# Designing a minibinder against molybdopterin converting factor

The target is molybdopterin converting factor: MKVLLINNDGGGFADYIEVAAGTTVAQLFEQRMPDVNASDYLIRVNRQPCPPDQTLQDGDRISITPTKIEGAKS

The starting minibinder is: SDVERAIRAYLEKEGLSFDSLKYLGYFPDPEGNIDYKIIVRDKGKNYLLFAEFSKKEKKILEGPIQEVELPQ

Here is the predicted structure of the unmutated complex.
Amino acid sequence: MKVLLINNDGGGFADYIEVAAGTTVAQLFEQRMPDVNASDYLIRVNRQPCPPDQTLQDGDRISITPTKIEGAKS
Amino acid sequence: SDVERAIRAYLEKEGLSFDSLKYLGYFPDPEGNIDYKIIVRDKGKNYLLFAEFSKKEKKILEGPIQEVELPQ
Repeated sequence: MKVLLINNDGGGFADYIEVAAGTTVAQLFEQRMPDVNASDYLIRVNRQPCPPDQTLQDGDRISITPTKIEGAKS
Repeated sequence: SDVERAIRAYLEKEGLSFDSLKYLGYFPDPEGNIDYKIIVRDKGKNYLLFAEFSKKEKKILEGPIQEVELPQ
């Protein structure tokens, strides 16, 4: 199925992507950003807050937004 | 500008205003909207705003915002 991903992290990403049917919000985040902590990001589906176990639907708009400024890392 | 006016209206909904805006960057999305990254300065505080601007509706469709501390 196809969803629109808007990732505000870094320089930005905005395009349609293919995801497997039954993919959840948490699974999509892990697939796209495996090296980061999900608690540092706000994820919305169709511009609404969503639980991580919400299943994505064809045509959904998913946005990922960092919740803190990068640059202070160990 | 239409973007600044839309940002002001959006922030007022959130109980905020601004003394200044600093546009850090933007990118277009496939829906034809523009996704801005902005520093909002208000009353000595700084906020990071990720605002999705609709050129068609001339308003912010989604704008997560958080208070941040900037390097001095």

All structures and binding changes described here are computational predictions, not experimental observations.

## Candidate 1

The binder takes two replacements, serine 17 to proline and aspartate 35 to threonine, and predicted affinity is essentially unchanged. Loop position 17 has no lasting contact with the target in either form. On the binder's second strand, Thr35 grazes target Ile6 and Asn8, as the aspartate does. Binder Glu31 loses its salt bridges to target Arg47 and Arg61, which suggests that these particular links are dispensable. The starting design remains the running best.

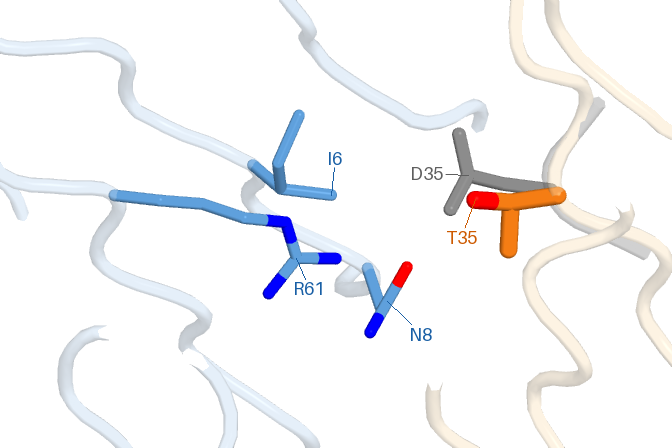
Aspartate 35 to threonine near target Ile6, Asn8 and Arg61, with the old side chain gray, the new one orange and target residues blue. In every panel, a dashed line is a polar contact in that particular model; only those that persist from model to model count as bonds in the text.

## Candidate 2

Changing aspartate 35 to tyrosine and glutamine 66 to phenylalanine is predicted to stabilize the complex. Binder Tyr35 rests against target Ile6, which the aspartate only brushes. On the binder's fourth strand, Gln66 hydrogen bonds to the backbone of target Pro66 and Thr67; the phenylalanine gives this up to lie against target Leu42, Thr65 and Thr67. Burying more nonpolar surface plausibly outweighs the lost bonds, though neither replacement can be credited alone. Both are carried forward.

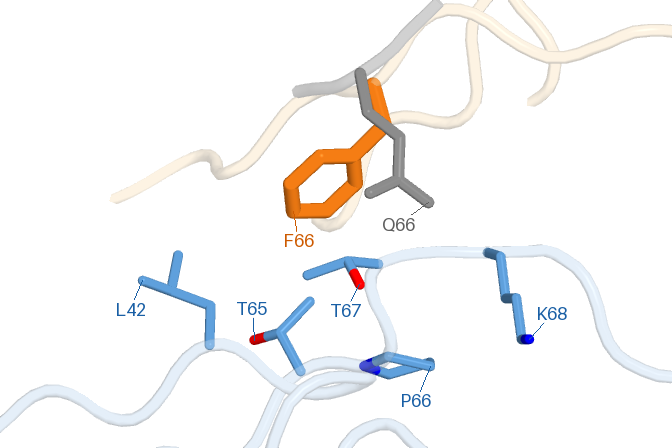
Glutamine 66 to phenylalanine, with target Leu42, Thr65, Pro66 and Thr67.

## Candidate 3

With leucine 48 to valine and proline 64 to leucine, predicted affinity rises. The shorter Val48 draws back from target Ile69. Binder Leu64 keeps the proline's contacts with target Leu42 and Thr65 and also reaches Thr67, while the backbone of binder Gly63 gains a hydrogen bond to target Arg44. Proline restricts backbone geometry, so removing it may let the fourth strand settle more closely. This candidate becomes the running best.

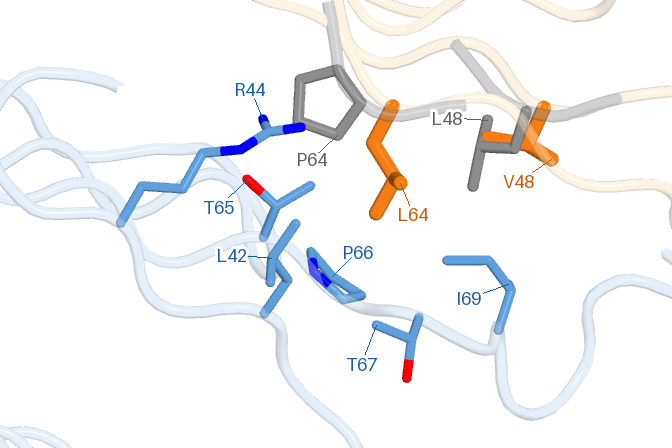
Proline 64 to leucine and leucine 48 to valine, with target Leu42, Arg44, Thr65, Thr67 and Ile69.

## Candidate 4

Aspartate 29 to asparagine and lysine 59 to arginine bring a predicted loss of affinity. Position 29, on the binder's first strand, only skims target Leu4 and Ala14 before and after, and position 59 makes no lasting contact. The contacts do not explain the loss, and the running best stands.

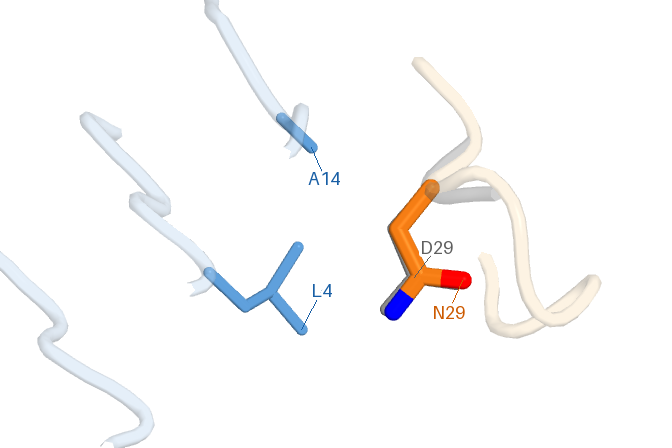
Aspartate 29 to asparagine, beside target Leu4 and Ala14.

## Candidate 5

Asparagine 33 to glutamate, paired with glutamate 62 to aspartate, is predicted to destabilize the complex. Binder Glu62, on the fourth strand, forms salt bridges with target Arg44 and Arg61 and a hydrogen bond with target Ser63. Of these polar links, Asp62 keeps only the one to Arg44: the charge is the same, but the shorter side chain probably lacks the reach. Binder position 33 also loses a faint contact with target Arg47. Neither replacement is kept.

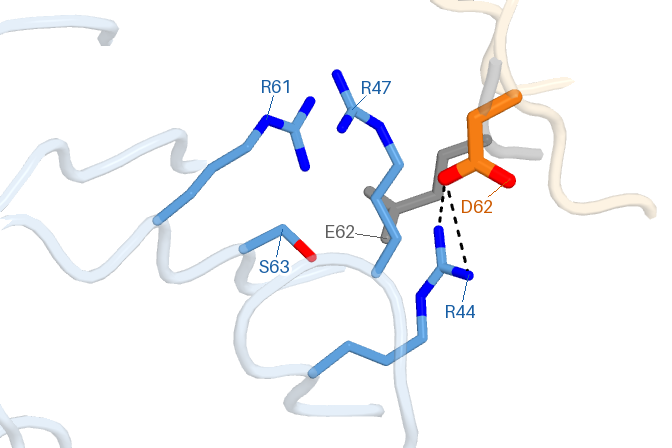
Glutamate 62 to aspartate, among target Arg44, Arg47, Arg61 and Ser63.

## Candidate 6

After glutamate 52 to aspartate and phenylalanine 66 to histidine, predicted affinity falls. On the binder's third strand, Asp52 preserves the salt bridges to target Arg47 and Arg61. In the running best, Phe66 lies along target Pro66, Thr67, Lys68 and Ile69; histidine loses the proline contact but hydrogen bonds to the threonine's backbone. A more polar ring may suit this surface less well, although the shorter acid could also contribute. Both are discarded.

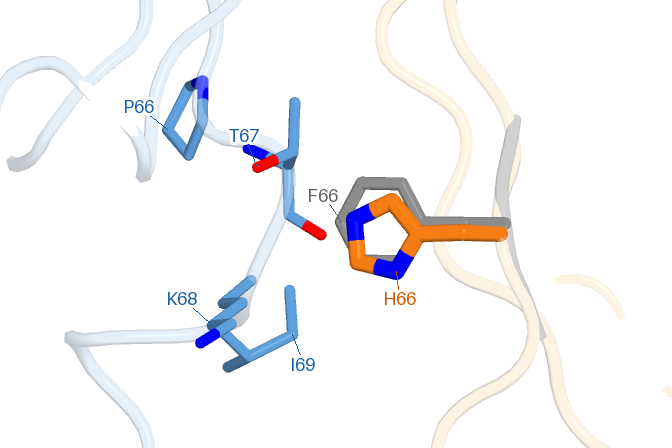
Phenylalanine 66 to histidine, along target Pro66, Thr67, Lys68 and Ile69.

## Candidate 7

This candidate changes phenylalanine 27 to methionine and tyrosine 35 to glutamate, for a predicted loss. Binder Phe27, on the first strand, spans target Ile6, Asn8, Gly12, Phe13 and Ala14, whereas methionine misses Ile6 and Asn8. Binder Glu35 still touches target Ile6 and adds a salt bridge to target Arg61, but binder Gly63 loses its hydrogen bond to target Arg44. The new charge pair apparently cannot repay what is given up, and the running best is unchanged.

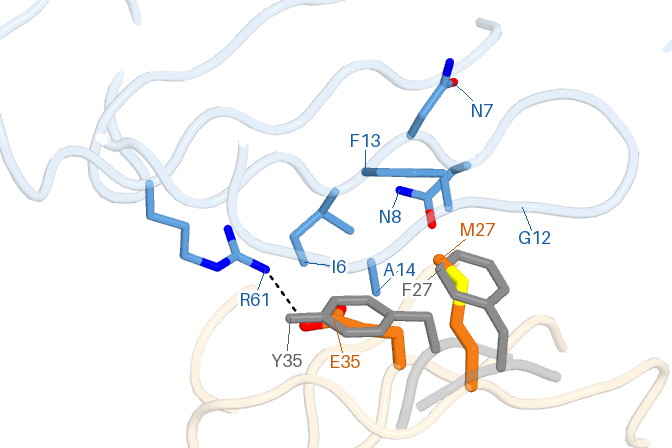
Phenylalanine 27 to methionine and tyrosine 35 to glutamate, with target Ile6, Asn8, Gly12, Phe13, Ala14 and Arg61.

## Candidate 8

Tyrosine 35 to asparagine and isoleucine 65 to valine yield a predicted gain. Binder Asn35 trades the tyrosine's firm contact with target Ile6 for light touches on Ile6, Asn8 and Arg61, and binder position 65 has no lasting contact either way. Elsewhere, binder Asp29, Pro30 and Glu31 close onto target Ile6, Ala14 and Leu4, respectively. A smaller residue at 35 may leave this stretch room to approach, though its effect is not isolated. Both replacements join the running best.

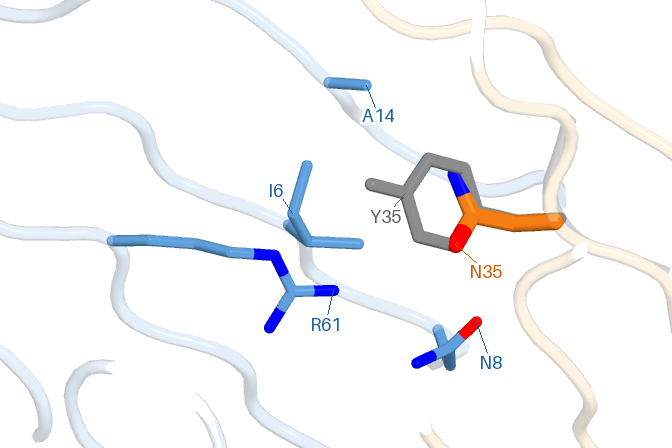
Tyrosine 35 to asparagine, near target Ile6, Asn8, Ala14 and Arg61.

## Candidate 9

With glutamate 52 to arginine and valine 68 to phenylalanine, predicted affinity falls sharply. Binder Arg52 touches target Ile6, but it forfeits the salt bridges to target Arg47 and Arg61 and puts a positive charge close to Arg47. Binder loop position 68 contacts target Ile69 with either side chain, so the charge reversal is the likelier cause. The pair is dropped.

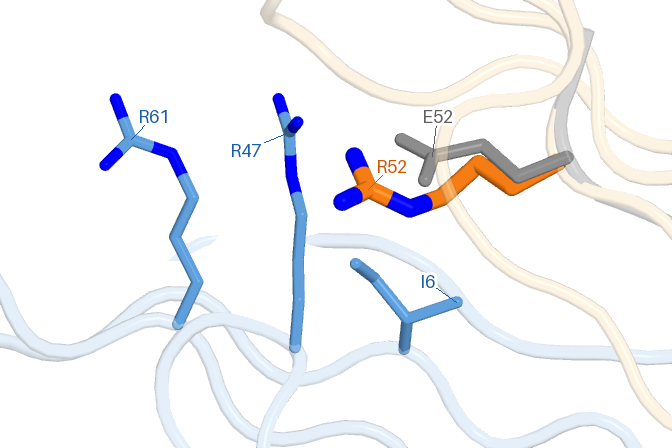
Glutamate 52 to arginine, with target Ile6, Arg47 and Arg61.

## Candidate 10

Asparagine 35 to tyrosine and glycine 63 to glutamine are predicted to destabilize the complex. Binder Gln63 retains the backbone hydrogen bond to target Arg44, and Tyr35 presses against target Ile6 and hydrogen bonds to target Arg61. However, the contacts that binder residues 29 to 31 gain in candidate 8 disappear. This fits the idea that bulk at 35 displaces its neighbors, although losing glycine's flexibility may also matter. The running best holds.

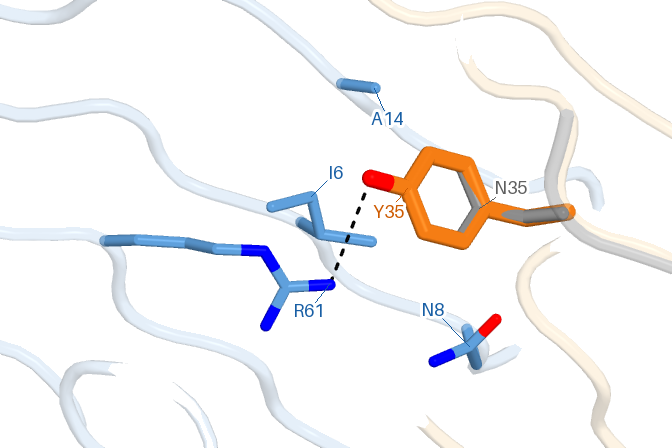
Asparagine 35 to tyrosine, near target Ile6, Asn8, Ala14 and Arg61.

## Candidate 11

Changing glutamate 31 to asparagine and glutamate 62 to histidine produces a large predicted loss. Binder Asn31 exchanges contact with target Leu4 for a hydrogen bond to target Tyr16. Binder His62 still leans on target Arg44 and Arg47, but the salt bridges to Arg44 and Arg61 and the hydrogen bond to Ser63 are gone. A mostly neutral ring is probably a poor substitute for a carboxylate among these arginines. Neither replacement is carried forward.

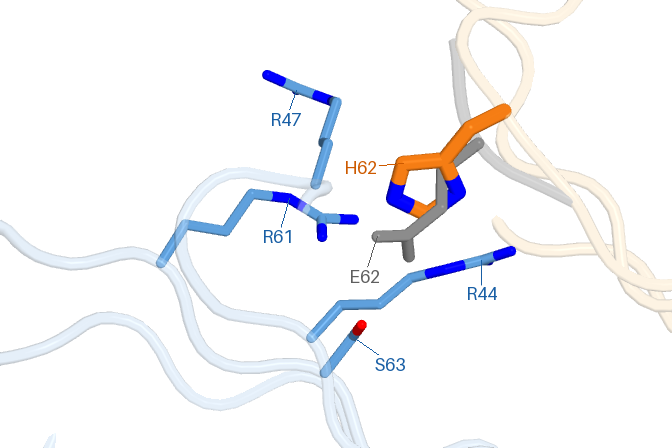
Glutamate 62 to histidine, among target Arg44, Arg47, Arg61 and Ser63.

## Candidate 12

Proline 30 to valine, together with phenylalanine 50 to glutamine, is predicted to destabilize the complex severely. Binder Pro30 nestles against target Leu4, Ala14, Asp15 and Tyr16, while valine reaches only Tyr16. Binder Phe50, on the third strand, covers target Asn8, Thr65, Pro66 and Ile69; glutamine adds a hydrogen bond to Asn8 but abandons Pro66 and Ile69. Both sites lose close-fitting surface, and either could account for much of the effect. The running best stays.

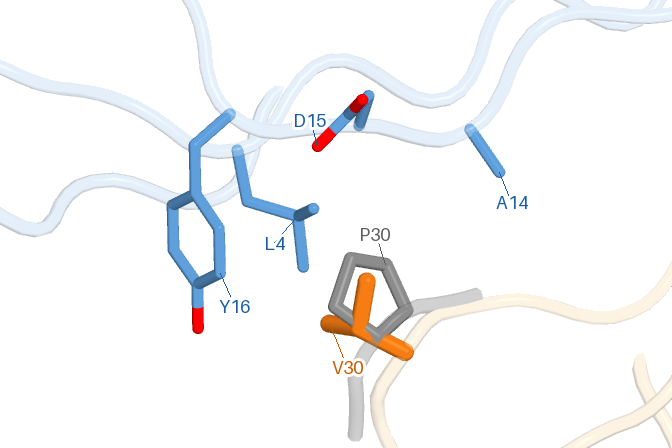
Proline 30 to valine, against target Leu4, Ala14, Asp15 and Tyr16.

## Candidate 13

The replacements are glutamate 52 to tyrosine and leucine 64 to isoleucine, and predicted affinity falls steeply. Binder Tyr52 rests on target Arg61 but cannot reproduce the salt bridges to Arg47 and Arg61. Binder Ile64 keeps target Leu42 and Thr65 and loses Thr67. Together with candidate 9, this points to a need for negative charge at 52, though isoleucine may add to the cost. Both are set aside.

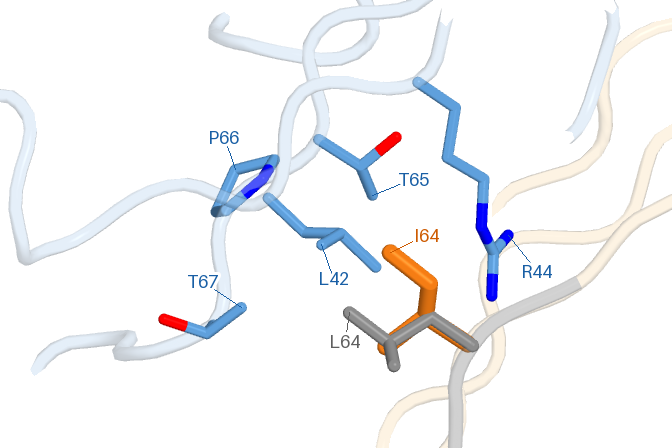
Leucine 64 to isoleucine, with target Leu42, Thr65 and Thr67.

## Candidate 14

Aspartate 29 to methionine and asparagine 35 to histidine give a predicted loss. Binder Met29 only brushes the target, giving up the aspartate's closer contact with target Ile6. Binder His35 now sits against that isoleucine, while binder Glu31 parts from target Leu4. Once more a ring at 35 accompanies a looser neighboring loop, but the effects of the two replacements cannot be separated. Neither is retained.

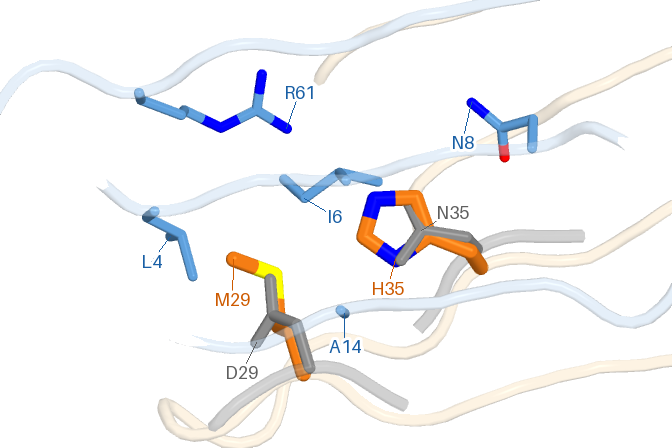
Aspartate 29 to methionine and asparagine 35 to histidine, with target Leu4, Ile6, Asn8, Ala14 and Arg61.

## Candidate 15

With phenylalanine 27 to glutamine and glutamate 31 to phenylalanine, predicted affinity falls. Binder Gln27, like methionine earlier, loses target Ile6 and Asn8. Binder Phe31 keeps target Leu4 and adds Tyr16, yet binder Asp29 and Pro30 slip off target Ile6 and Ala14, respectively. A ring added in the loop seems not to compensate for the one removed from the strand. The running best is unchanged.

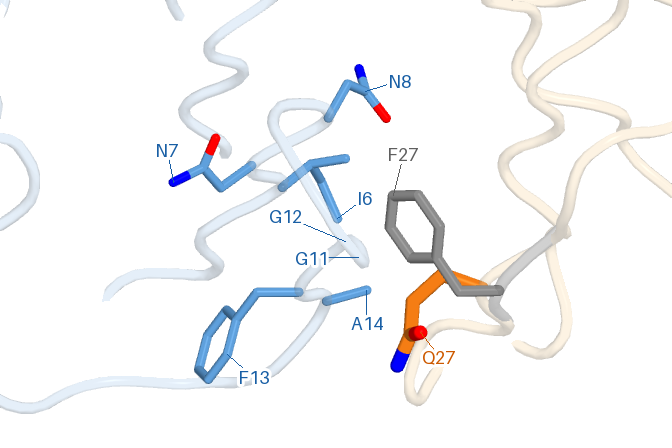
Phenylalanine 27 to glutamine, over target Ile6, Asn8, Gly12, Phe13 and Ala14.

## Candidate 16

Phenylalanine 27 to valine and leucine 64 to asparagine are predicted to destabilize the complex. Of the ring's partners, binder Val27 retains only target Gly12 and Ala14. Binder Asn64 hydrogen bonds to target Arg44 and still meets Thr65, but no longer covers Leu42 or Thr67. Reduced nonpolar burial at both sites is a plausible explanation, and the pair is discarded.

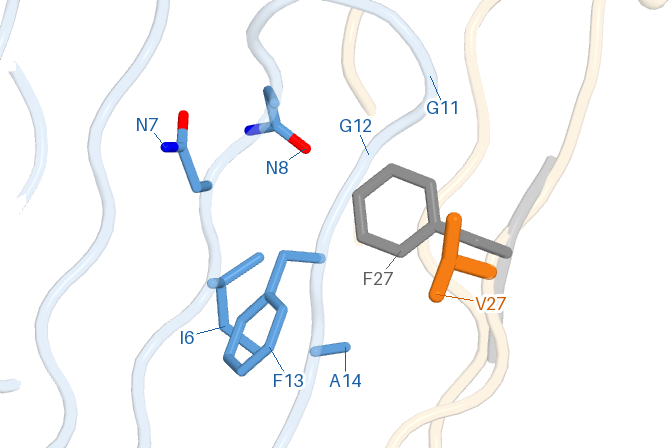
Phenylalanine 27 to valine, over target Ile6, Asn8, Gly12, Phe13 and Ala14.

## Candidate 17

Leucine 64 to tyrosine and phenylalanine 66 to methionine leave predicted affinity about level. Binder Tyr64 covers target Leu42, Thr65 and Thr67, just as leucine does. Binder Met66 keeps target Thr67 and Ile69, exchanging Pro66 and Lys68 for Ala72. Binder Glu67 gains a salt bridge and a backbone hydrogen bond with target Lys73, while binder Val68 leaves target Ile69. These shifts appear to balance, and the running best stands.

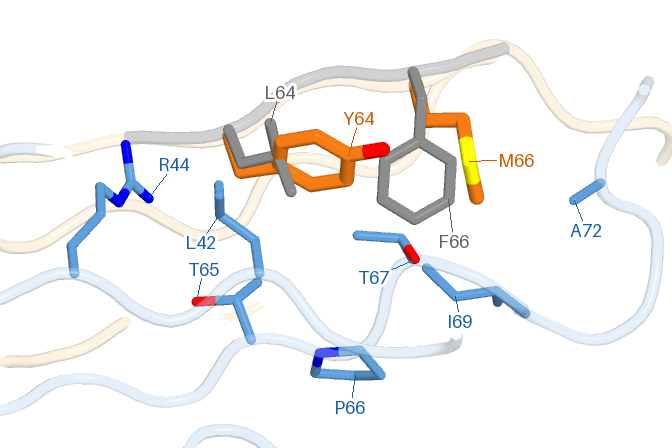
Leucine 64 to tyrosine and phenylalanine 66 to methionine, with target Leu42, Thr65, Pro66, Thr67, Ile69 and Ala72.

## What the target wants from a binder

The overall best is candidate 8, with a large predicted gain over the start and a confidently modelled interface. It carries aspartate 35 to asparagine, leucine 48 to valine, proline 64 to leucine, isoleucine 65 to valine and glutamine 66 to phenylalanine.

Its sequence is: SDVERAIRAYLEKEGLSFDSLKYLGYFPDPEGNINYKIIVRDKGKNYVLFAEFSKKEKKILEGLVFEVELPQ

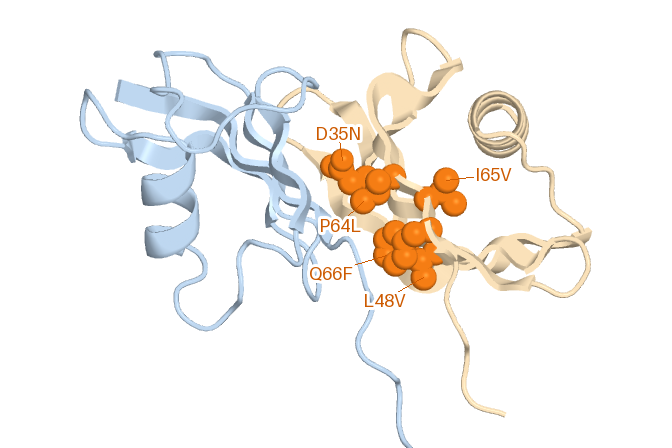
The final complex, with the target pale blue, the binder pale orange and side chains that differ from the start as orange spheres.

Because replacements come in pairs, preferences at single positions are inferences. The predictions most clearly favor acids at binder positions 52 and 62, facing the cluster of target Arg44, Arg47 and Arg61. Every candidate that removes either charge suffers a large predicted loss. Glutamate is the favored acid at both, and at 62 its length appears necessary to reach target Arg61 and Ser63.

Around these charges, the predictions favor close nonpolar contact: binder Phe27 across target Ile6, Asn8 and Gly12 to Ala14; binder Pro30 against target Leu4 and Ala14 to Tyr16; and binder Phe50 over target Asn8, Thr65, Pro66 and Ile69. Binder positions 64 and 66 suit sizeable, largely hydrophobic side chains facing target Leu42 and Thr65 to Ile69. Leucine with phenylalanine serves there, and tyrosine with methionine does about as well. At binder position 35, compact asparagine is favored over a ring, perhaps because it lets residues 29 to 31 approach the target.

The predictions argue against neutralizing, reversing or shortening the key glutamates, and against making the nonpolar anchors smaller or strongly polar, even when the exchange offers a new hydrogen bond.